Fitting a nanobody to a PRC-barrel domain protein

A tryptophan sits in a loop of the target, a PRC-barrel domain protein from Roseobacteraceae, with a phenylalanine right beside it. This aromatic pair was part of the site for a 125-residue nanobody, which a script altered by one substitution at a time. All structures and outcomes here come from computer prediction, not laboratory measurement.

Target sequence: MLIRLRDLQTLSVESTDGAHHQVADLLARRDGTDVTHVATRLRRWFEGQGCAIRAAAFGAPDLSANVWPAAISEAEAGDAGSDGPVAVLCAPDALPDPADVAAAEDGSALAYLSAAEGAPVTGADGEAAGTVLDLIVDTEKRRVAMIVVNSGPGGTAHQRVIPAEALSKIDWNAGDLHLSCDASQVGEAPDLHELGDRIEGHWYNRVLAYYGFG

Starting nanobody: QVQLQESGGGLVQAGGSLRLSCAASGGSSIIPNMGWFRQAPGKEREFVAASSISGIDTYYADSVRGRFTISRDNAKNTVYLEMNSLKPEDTAVYYCAAETLVRDSSGRLKWKVFWGQGTQVTVSS

In silico complex, binder last:
Amino acid sequence: MLIRLRDLQTLSVESTDGAHHQVADLLARRDGTDVTHVATRLRRWFEGQGCAIRAAAFGAPDLSANVWPAAISEAEAGDAGSDGPVAVLCAPDALPDPADVAAAEDGSALAYLSAAEGAPVTGADGEAAGTVLDLIVDTEKRRVAMIVVNSGPGGTAHQRVIPAEALSKIDWNAGDLHLSCDASQVGEAPDLHELGDRIEGHWYNRVLAYYGFG
Amino acid sequence: QVQLQESGGGLVQAGGSLRLSCAASGGSSIIPNMGWFRQAPGKEREFVAASSISGIDTYYADSVRGRFTISRDNAKNTVYLEMNSLKPEDTAVYYCAAETLVRDSSGRLKWKVFWGQGTQVTVSS
């Protein structure tokens, strides 16, 4: 399922025992597209903690019910370091530091995907292609599938989509994103409003075809 | 910086109703938690109600449960408090609160609470 990060951030995590937590953000490999964890906000309002939960525990989001089911109990979600593949790390009054989550896993550098908002995107020609507005996540494959950029030099804002395949350099945390194509190609790319309320596979294939990946 | 603007306070007779509104602007478009606190003269600020952005997770202080209803309009980044069966004990300044993630100087994402200026609710006998 292809879903905007912004929509995922509005979902409640539904635990196996019926408890609910708030989706806060996603962790990905800092220099790649693999989504590794869902960061959640647990427990009490205004006194809660942030927990990184392995993305493999999550099923298919249900936008009509505003839930993202996960194969965890409430106790497992809040008990970092418990046996099993579920909660990795929790932090009081904050999301866990990506470096600490990485150290608890395989040590590979991680970044929160929300850090990419507002990041400049640079074409292969060195010209500005726009700034990141949102990301589109493939929740089944657990990866960033596309980025959405505000591409509008000359005063007209457009929500252009760029497939992850077109990214030649990725640093989500520093906001350093480079394309394998020239910036001018983004200006005529498919617009997000052409994708409708649901981002279907044929739209993704149309985007790939525009950039020559398909 | 998230900025909060409350409205809907006023004077009402016991047993009456009021609807408070709080619109959030500035900062991130994602505000995971919004809610209400209140402070009566000579007392500490106390929790009233909160709602998550999904609207599934709502919480109420015991003193208002069954009388007050919290709701959100995420398109407007606005939280509402429907106050019914009001009592003189509900007289207070009502503060809107929003909790969101902010990046600190070290780059860490921390939960921060932003406060409105407050709106007076007075319930007369």

Residues are numbered sequentially along each chain, not by an antibody scheme. In the starting model, the nanobody gathered around the target's Trp45 and Phe46. Of its three binding loops, CDR1 also touched target Gln9, CDR2 reached Thr10, His20 and Asn66, and CDR3 met Arg41 and the loop from Asp93 to Leu95.

1. Introducing Asn33→Leu into CDR1 raised the binder's predicted affinity for the target. Asparagine had rested against the target's Trp45, while leucine reached both Trp45 and Phe46. A nonpolar side chain probably suited those rings better than an amide, which pays a price for leaving water. This variant became the running best.

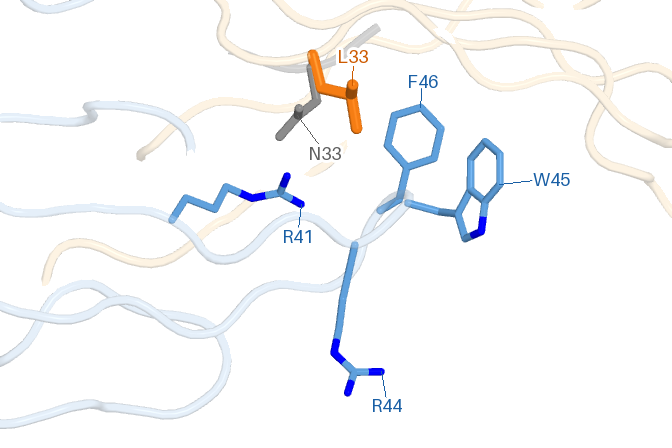
Asn33→Leu beside target Trp45 and Phe46, with the old side chain in gray, the new one in orange and target residues in blue. These views use one predicted model apiece and draw its polar contacts as dashes; only those that persist from model to model count as bonds in the text.

2. Modelled engagement of the target by the Leu33→Trp variant waned sharply. The tryptophan lay against the target's Arg44 and Trp45 but gave up Phe46. In CDR2, Ser54 lost its backbone hydrogen bond to target Asn66 and Ile56 left His20, suggesting that the bulky ring shifted the wider fit. Leucine stayed.

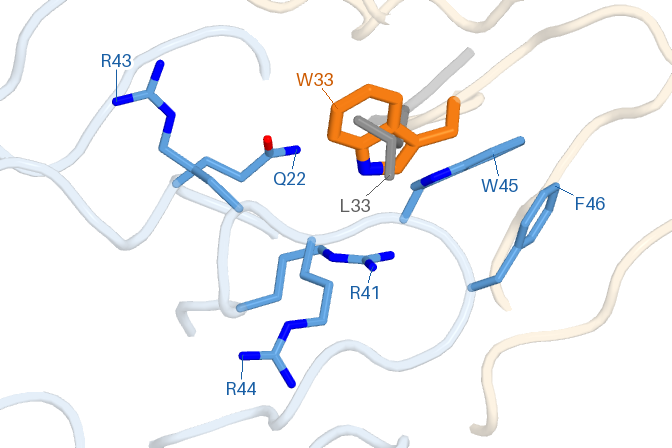
Leu33→Trp with target Arg44, Trp45 and Phe46.

3. Due to Ser54→Asn in CDR2, the predicted interaction was undermined. Serine had hydrogen-bonded to the target's Ser12 and, through the backbone, to Asn66. Asparagine kept the Ser12 bond but merely leaned on Asn66, perhaps because the longer side chain displaced the loop. Serine was retained.

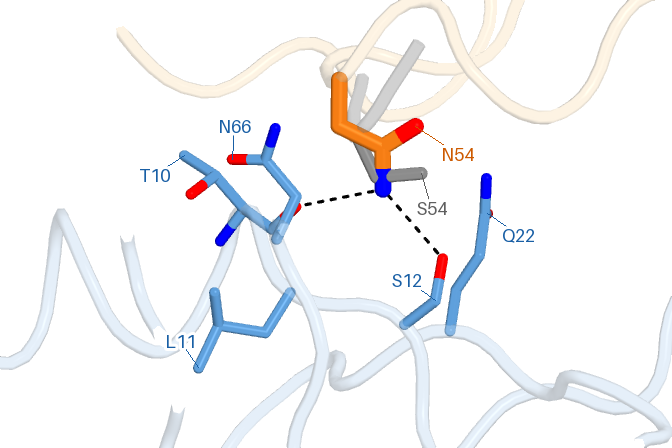
Ser54→Asn with target Ser12 and Asn66.

4. With Trp111→Phe in CDR3, the computed affinity of the binder for the target rose. Both rings contacted the target's Arg41, Asp93, Ala94 and Leu95, and the backbone bond to Asp93 survived. Phenylalanine traded Ala24 and Gly48 for Gln49 and Gly50, while binder Glu99 settled against Arg41. The smaller ring may have fitted this spot more comfortably, and it joined Leu33 in the running best.

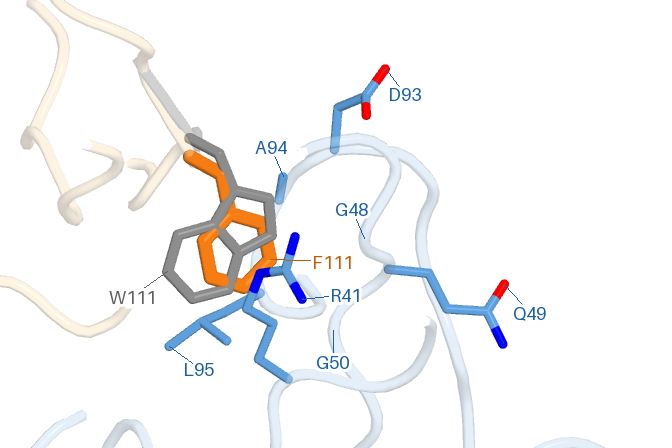
Trp111→Phe with target Arg41, Gly48, Gln49, Gly50 and Asp93 to Leu95.

5. Ala97→Tyr in CDR3 pushed predicted binding steeply downward. Alanine had sat against the target's Phe46, yet the much larger tyrosine only grazed it, and binder Glu99 and Val113 lost their Phe46 contacts too. Alanine, which was kept, apparently left room for the target's ring to nestle among its neighbors.

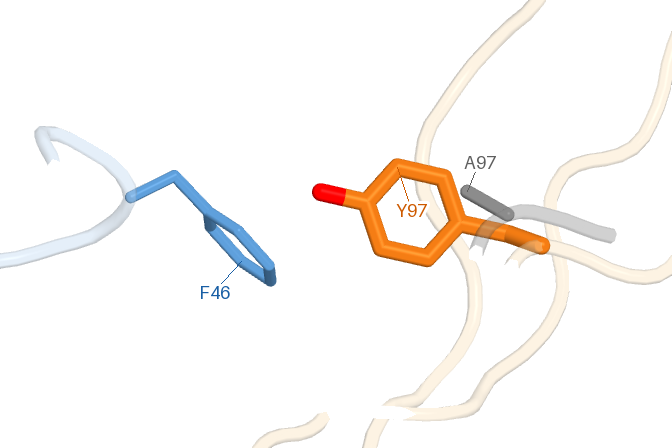
Ala97→Tyr with target Phe46.

6. Arg108→Lys in CDR3 was favorable for binding in the prediction. Both positively charged side chains only brushed the target near Ala94 and Leu95, so local contacts do not explain the gain. Elsewhere, binder Ile30 picked up target Arg6, Pro32 formed a backbone hydrogen bond to Gln22, and Ala50 met Phe46, though Glu99 and Phe111 shed some packing. The running best now carried Leu33, Lys108 and Phe111.

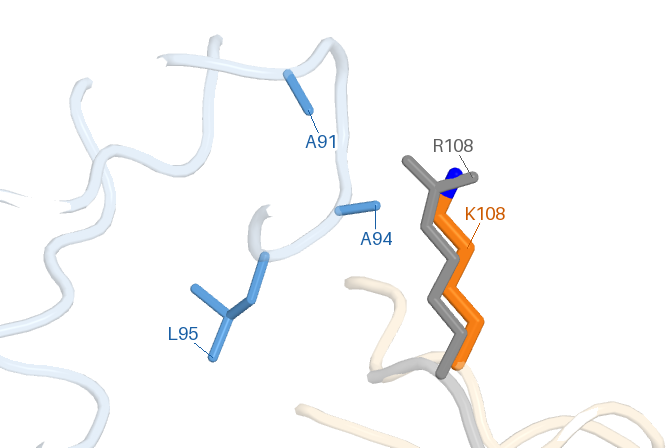
Arg108→Lys with target Ala91, Ala94 and Leu95.

7. Introducing Phe111→Trp, a return to the original residue, lowered the binder's expected affinity. Tryptophan held the backbone bond to the target's Asp93 and added Gly48, but lost Leu95. Because tryptophan had touched Leu95 in an earlier design, overall ring fit seems a likelier explanation than that contact alone. Phenylalanine remained.

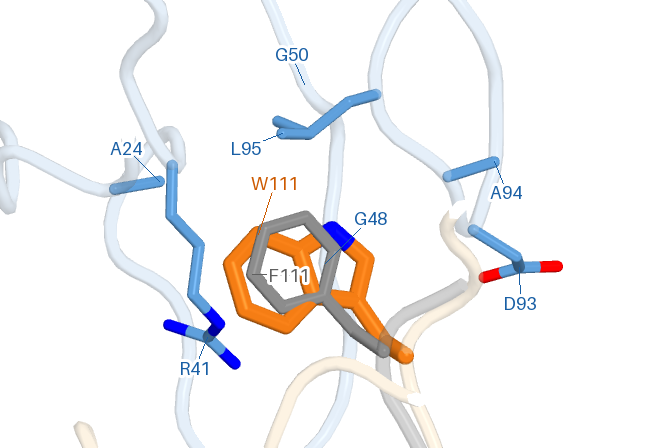
Phe111→Trp with target Arg41, Gly48 and Asp93 to Leu95.

8. Predicted engagement by the Ser54→Pro variant waned markedly. Proline still touched the target's Asn66, but the hydrogen bonds to both Ser12 and Asn66 were gone, and binder Phe47 and Ala50 came away from Phe46. Proline has neither a hydroxyl nor a backbone NH, and it restricts loop shape, any of which could have mattered. It was discarded.

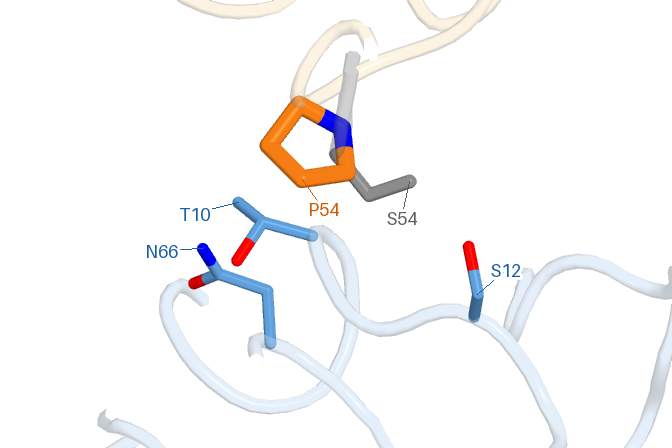
Ser54→Pro with target Thr10, Ser12 and Asn66.

9. Due to Glu99→Ala in CDR3, the modelled interaction was severely undermined. Glutamate had formed salt bridges with the target's Arg41 and Arg43 while lying against Phe46. Alanine, short and uncharged, made only a faint contact with Arg41, presumably leaving both arginines without their partner. Glutamate stayed.

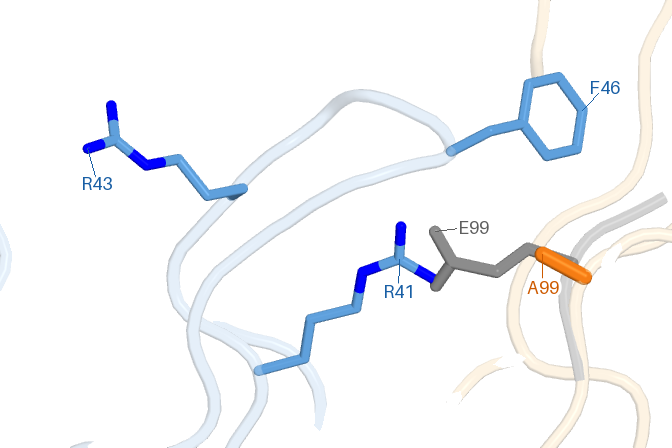
Glu99→Ala with target Arg41, Arg43 and Phe46.

10. With Leu33→Phe, the predicted affinity fell. Leucine in the running best touched the target's Arg43, Trp45 and Phe46, whereas phenylalanine kept only Trp45 and turned toward Gln22 and Arg41. Binder Ser54 and Asp57 also lost their hydrogen bonds to target Ser12. Like tryptophan, this ring seemed a poorer shape for the space, so leucine was kept.

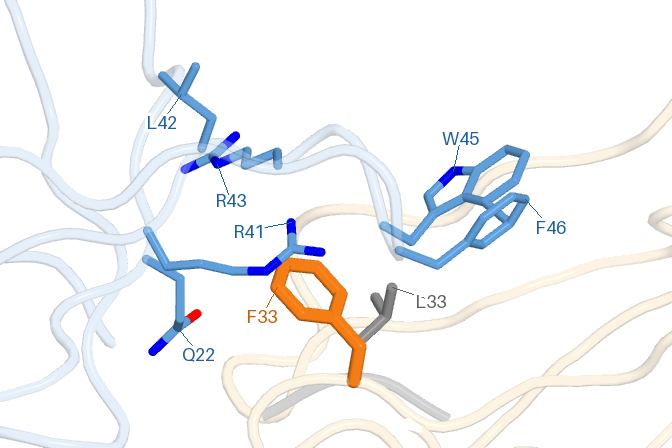
Leu33→Phe with target Gln22, Arg41, Arg43, Trp45 and Phe46.

11. Ile56→Leu in CDR2 pushed computed binding downward. Contact with the target's Asn66 persisted, but the side chain moved from Ser12 to His20. The bond from binder Pro32 to Gln22 and the salt bridge from Glu99 to Arg43 also disappeared. The two residues are isomers, so branching rather than size was probably responsible. Isoleucine remained.

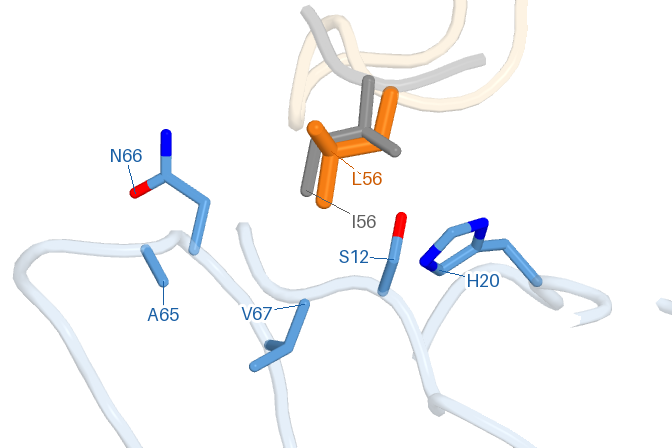
Ile56→Leu with target Ser12, His20 and Asn66.

12. Glu99→Gln was unfavorable for predicted binding. Glutamine preserved the packing against the target's Phe46 and hydrogen-bonded to its backbone, but could not make the salt bridges to Arg41 and Arg43. The setback was milder than with alanine, suggesting that both the length and the charge of glutamate contributed. The substitution was dropped.

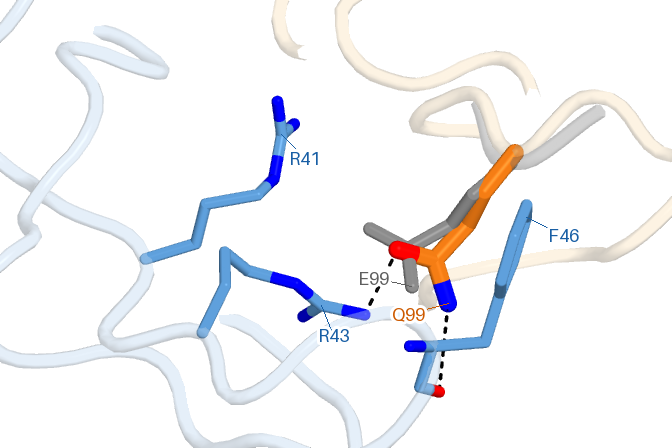
Glu99→Gln with target Arg41, Arg43 and Phe46.

13. Introducing Ser54→His greatly lowered the modelled affinity. Histidine touched the target's Thr10 and Asn66 and hydrogen-bonded to Thr10, but gave up serine's bonds to Ser12 and Asn66. Asparagine, proline and histidine had all lost the Asn66 backbone bond, which points to a need for a small residue here. Serine stayed in place.

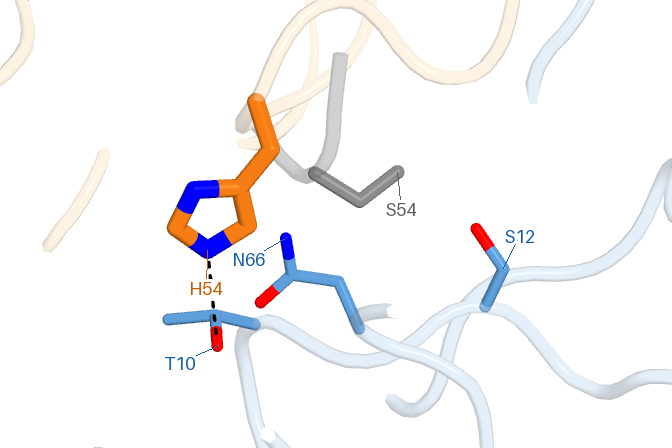
Ser54→His with target Thr10, Ser12 and Asn66.

14. Computed engagement by the Asp57→Ser variant, another change in CDR2, waned considerably. Aspartate had hydrogen-bonded to the target's Ser12 and His20, while serine scarcely reached His20. A lone hydroxyl was probably too short to replace the carboxylate's two oxygens. Contacts from binder Pro32, Leu33 and Phe47 slipped as well, and aspartate was retained.

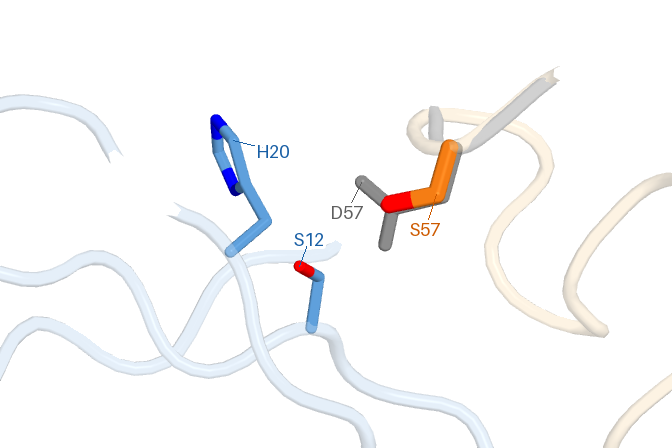
Asp57→Ser with target Ser12 and His20.

15. Due to Gly35→Phe in CDR1, the expected interaction was undermined. Glycine had lain at the edge of the target's Phe46, and the new ring made only glancing contact with Trp45. Binder Ile30 lost target Arg6, Pro32 lost its bond to Gln22, and Leu33 swapped Arg43 for Arg41. The added bulk seems to have rearranged CDR1 with little in return, and glycine stayed.

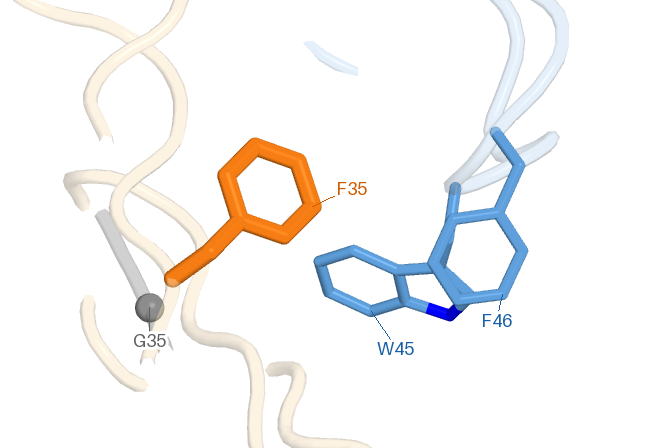
Gly35→Phe with target Trp45 and Phe46.

16. With Glu99→Tyr, the predicted affinity fell a long way. The model found no reliable placement for this binder, so its contacts cannot be interpreted. Tyrosine removed the charge that had paired with the target's Arg41 and Arg43, and may also have crowded Phe46. The running best was unchanged.

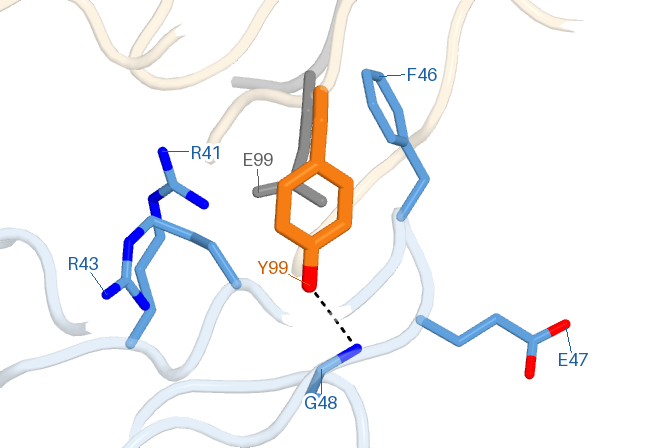
Glu99→Tyr with target Arg41, Arg43 and Phe46.

17. Leu109→Pro in CDR3 pushed modelled binding downward. Like leucine, proline touched the target's Leu95 and Tyr112 and kept the backbone hydrogen bond with Leu95. Only the distant bond from binder Pro32 to Gln22 was lost, so the contacts offer little explanation. Leucine was kept.

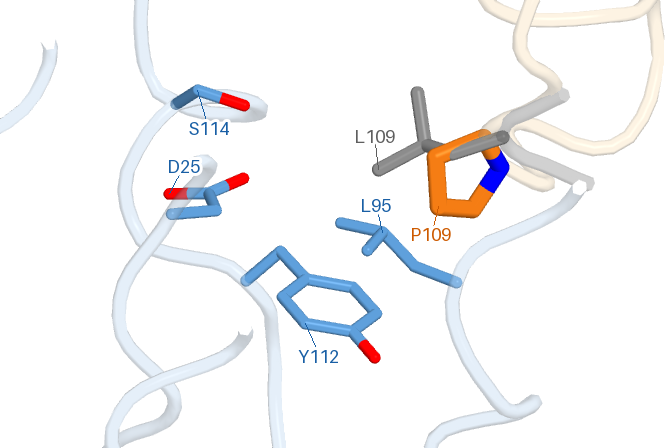
Leu109→Pro with target Leu95 and Tyr112.

18. Leu33→Asn, restoring the starting residue, was strongly unfavorable for computed binding. Asparagine touched the target's Phe46 but not Arg43 or Trp45, and binder Phe47 and Ala50 lost Phe46. With the aromatic substitutions also faring worse, the position appeared to need a medium-sized aliphatic side chain. Leucine remained.

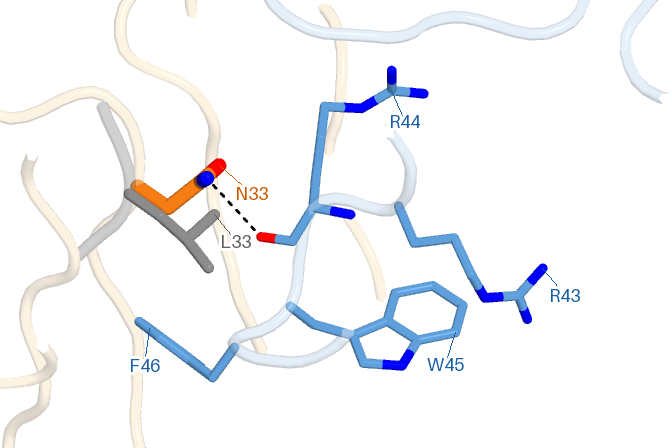
Leu33→Asn with target Arg43, Trp45 and Phe46.

The best design overall was variant 6, carrying Asn33→Leu/Arg108→Lys/Trp111→Phe. It was predicted to bind far better than the starting nanobody, and its interface was modelled with confidence.

Final nanobody: QVQLQESGGGLVQAGGSLRLSCAASGGSSIIPLMGWFRQAPGKEREFVAASSISGIDTYYADSVRGRFTISRDNAKNTVYLEMNSLKPEDTAVYYCAAETLVRDSSGKLKFKVFWGQGTQVTVSS

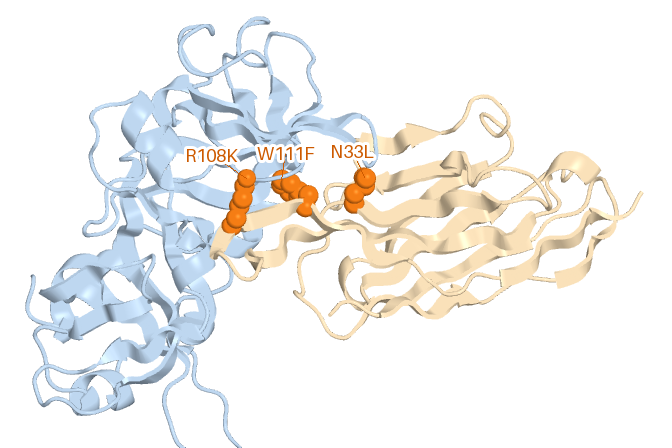
The final complex, with the target in pale blue, the binder in pale orange and the side chains that differ from the start as orange spheres.

The predictions favor a binder that cradles the target's Trp45 and Phe46 without crowding them. That means leucine at binder position 33 and small residues at 35 and 97, within a lining of Phe37, Phe47, Ala50, Tyr59 and Val113 that was never varied. Next door, the target's Arg41 and Arg43 call for a negative charge, supplied by binder Glu99.

In CDR2, the models prefer small, polar Ser54 and acidic Asp57 for hydrogen bonding to the target's Ser12, His20 and Asn66, with Ile56 packed alongside. In CDR3, they favor Leu109 and Phe111, whose backbones pair with target Leu95 and Asp93, and lysine over arginine at 108 for reasons that remain unclear. They argue against aromatic rings at binder positions 33, 35, 97 and 99, asparagine at 33, tryptophan at 111, proline at 109, larger residues at 54, and removing the charge at 57 or 99.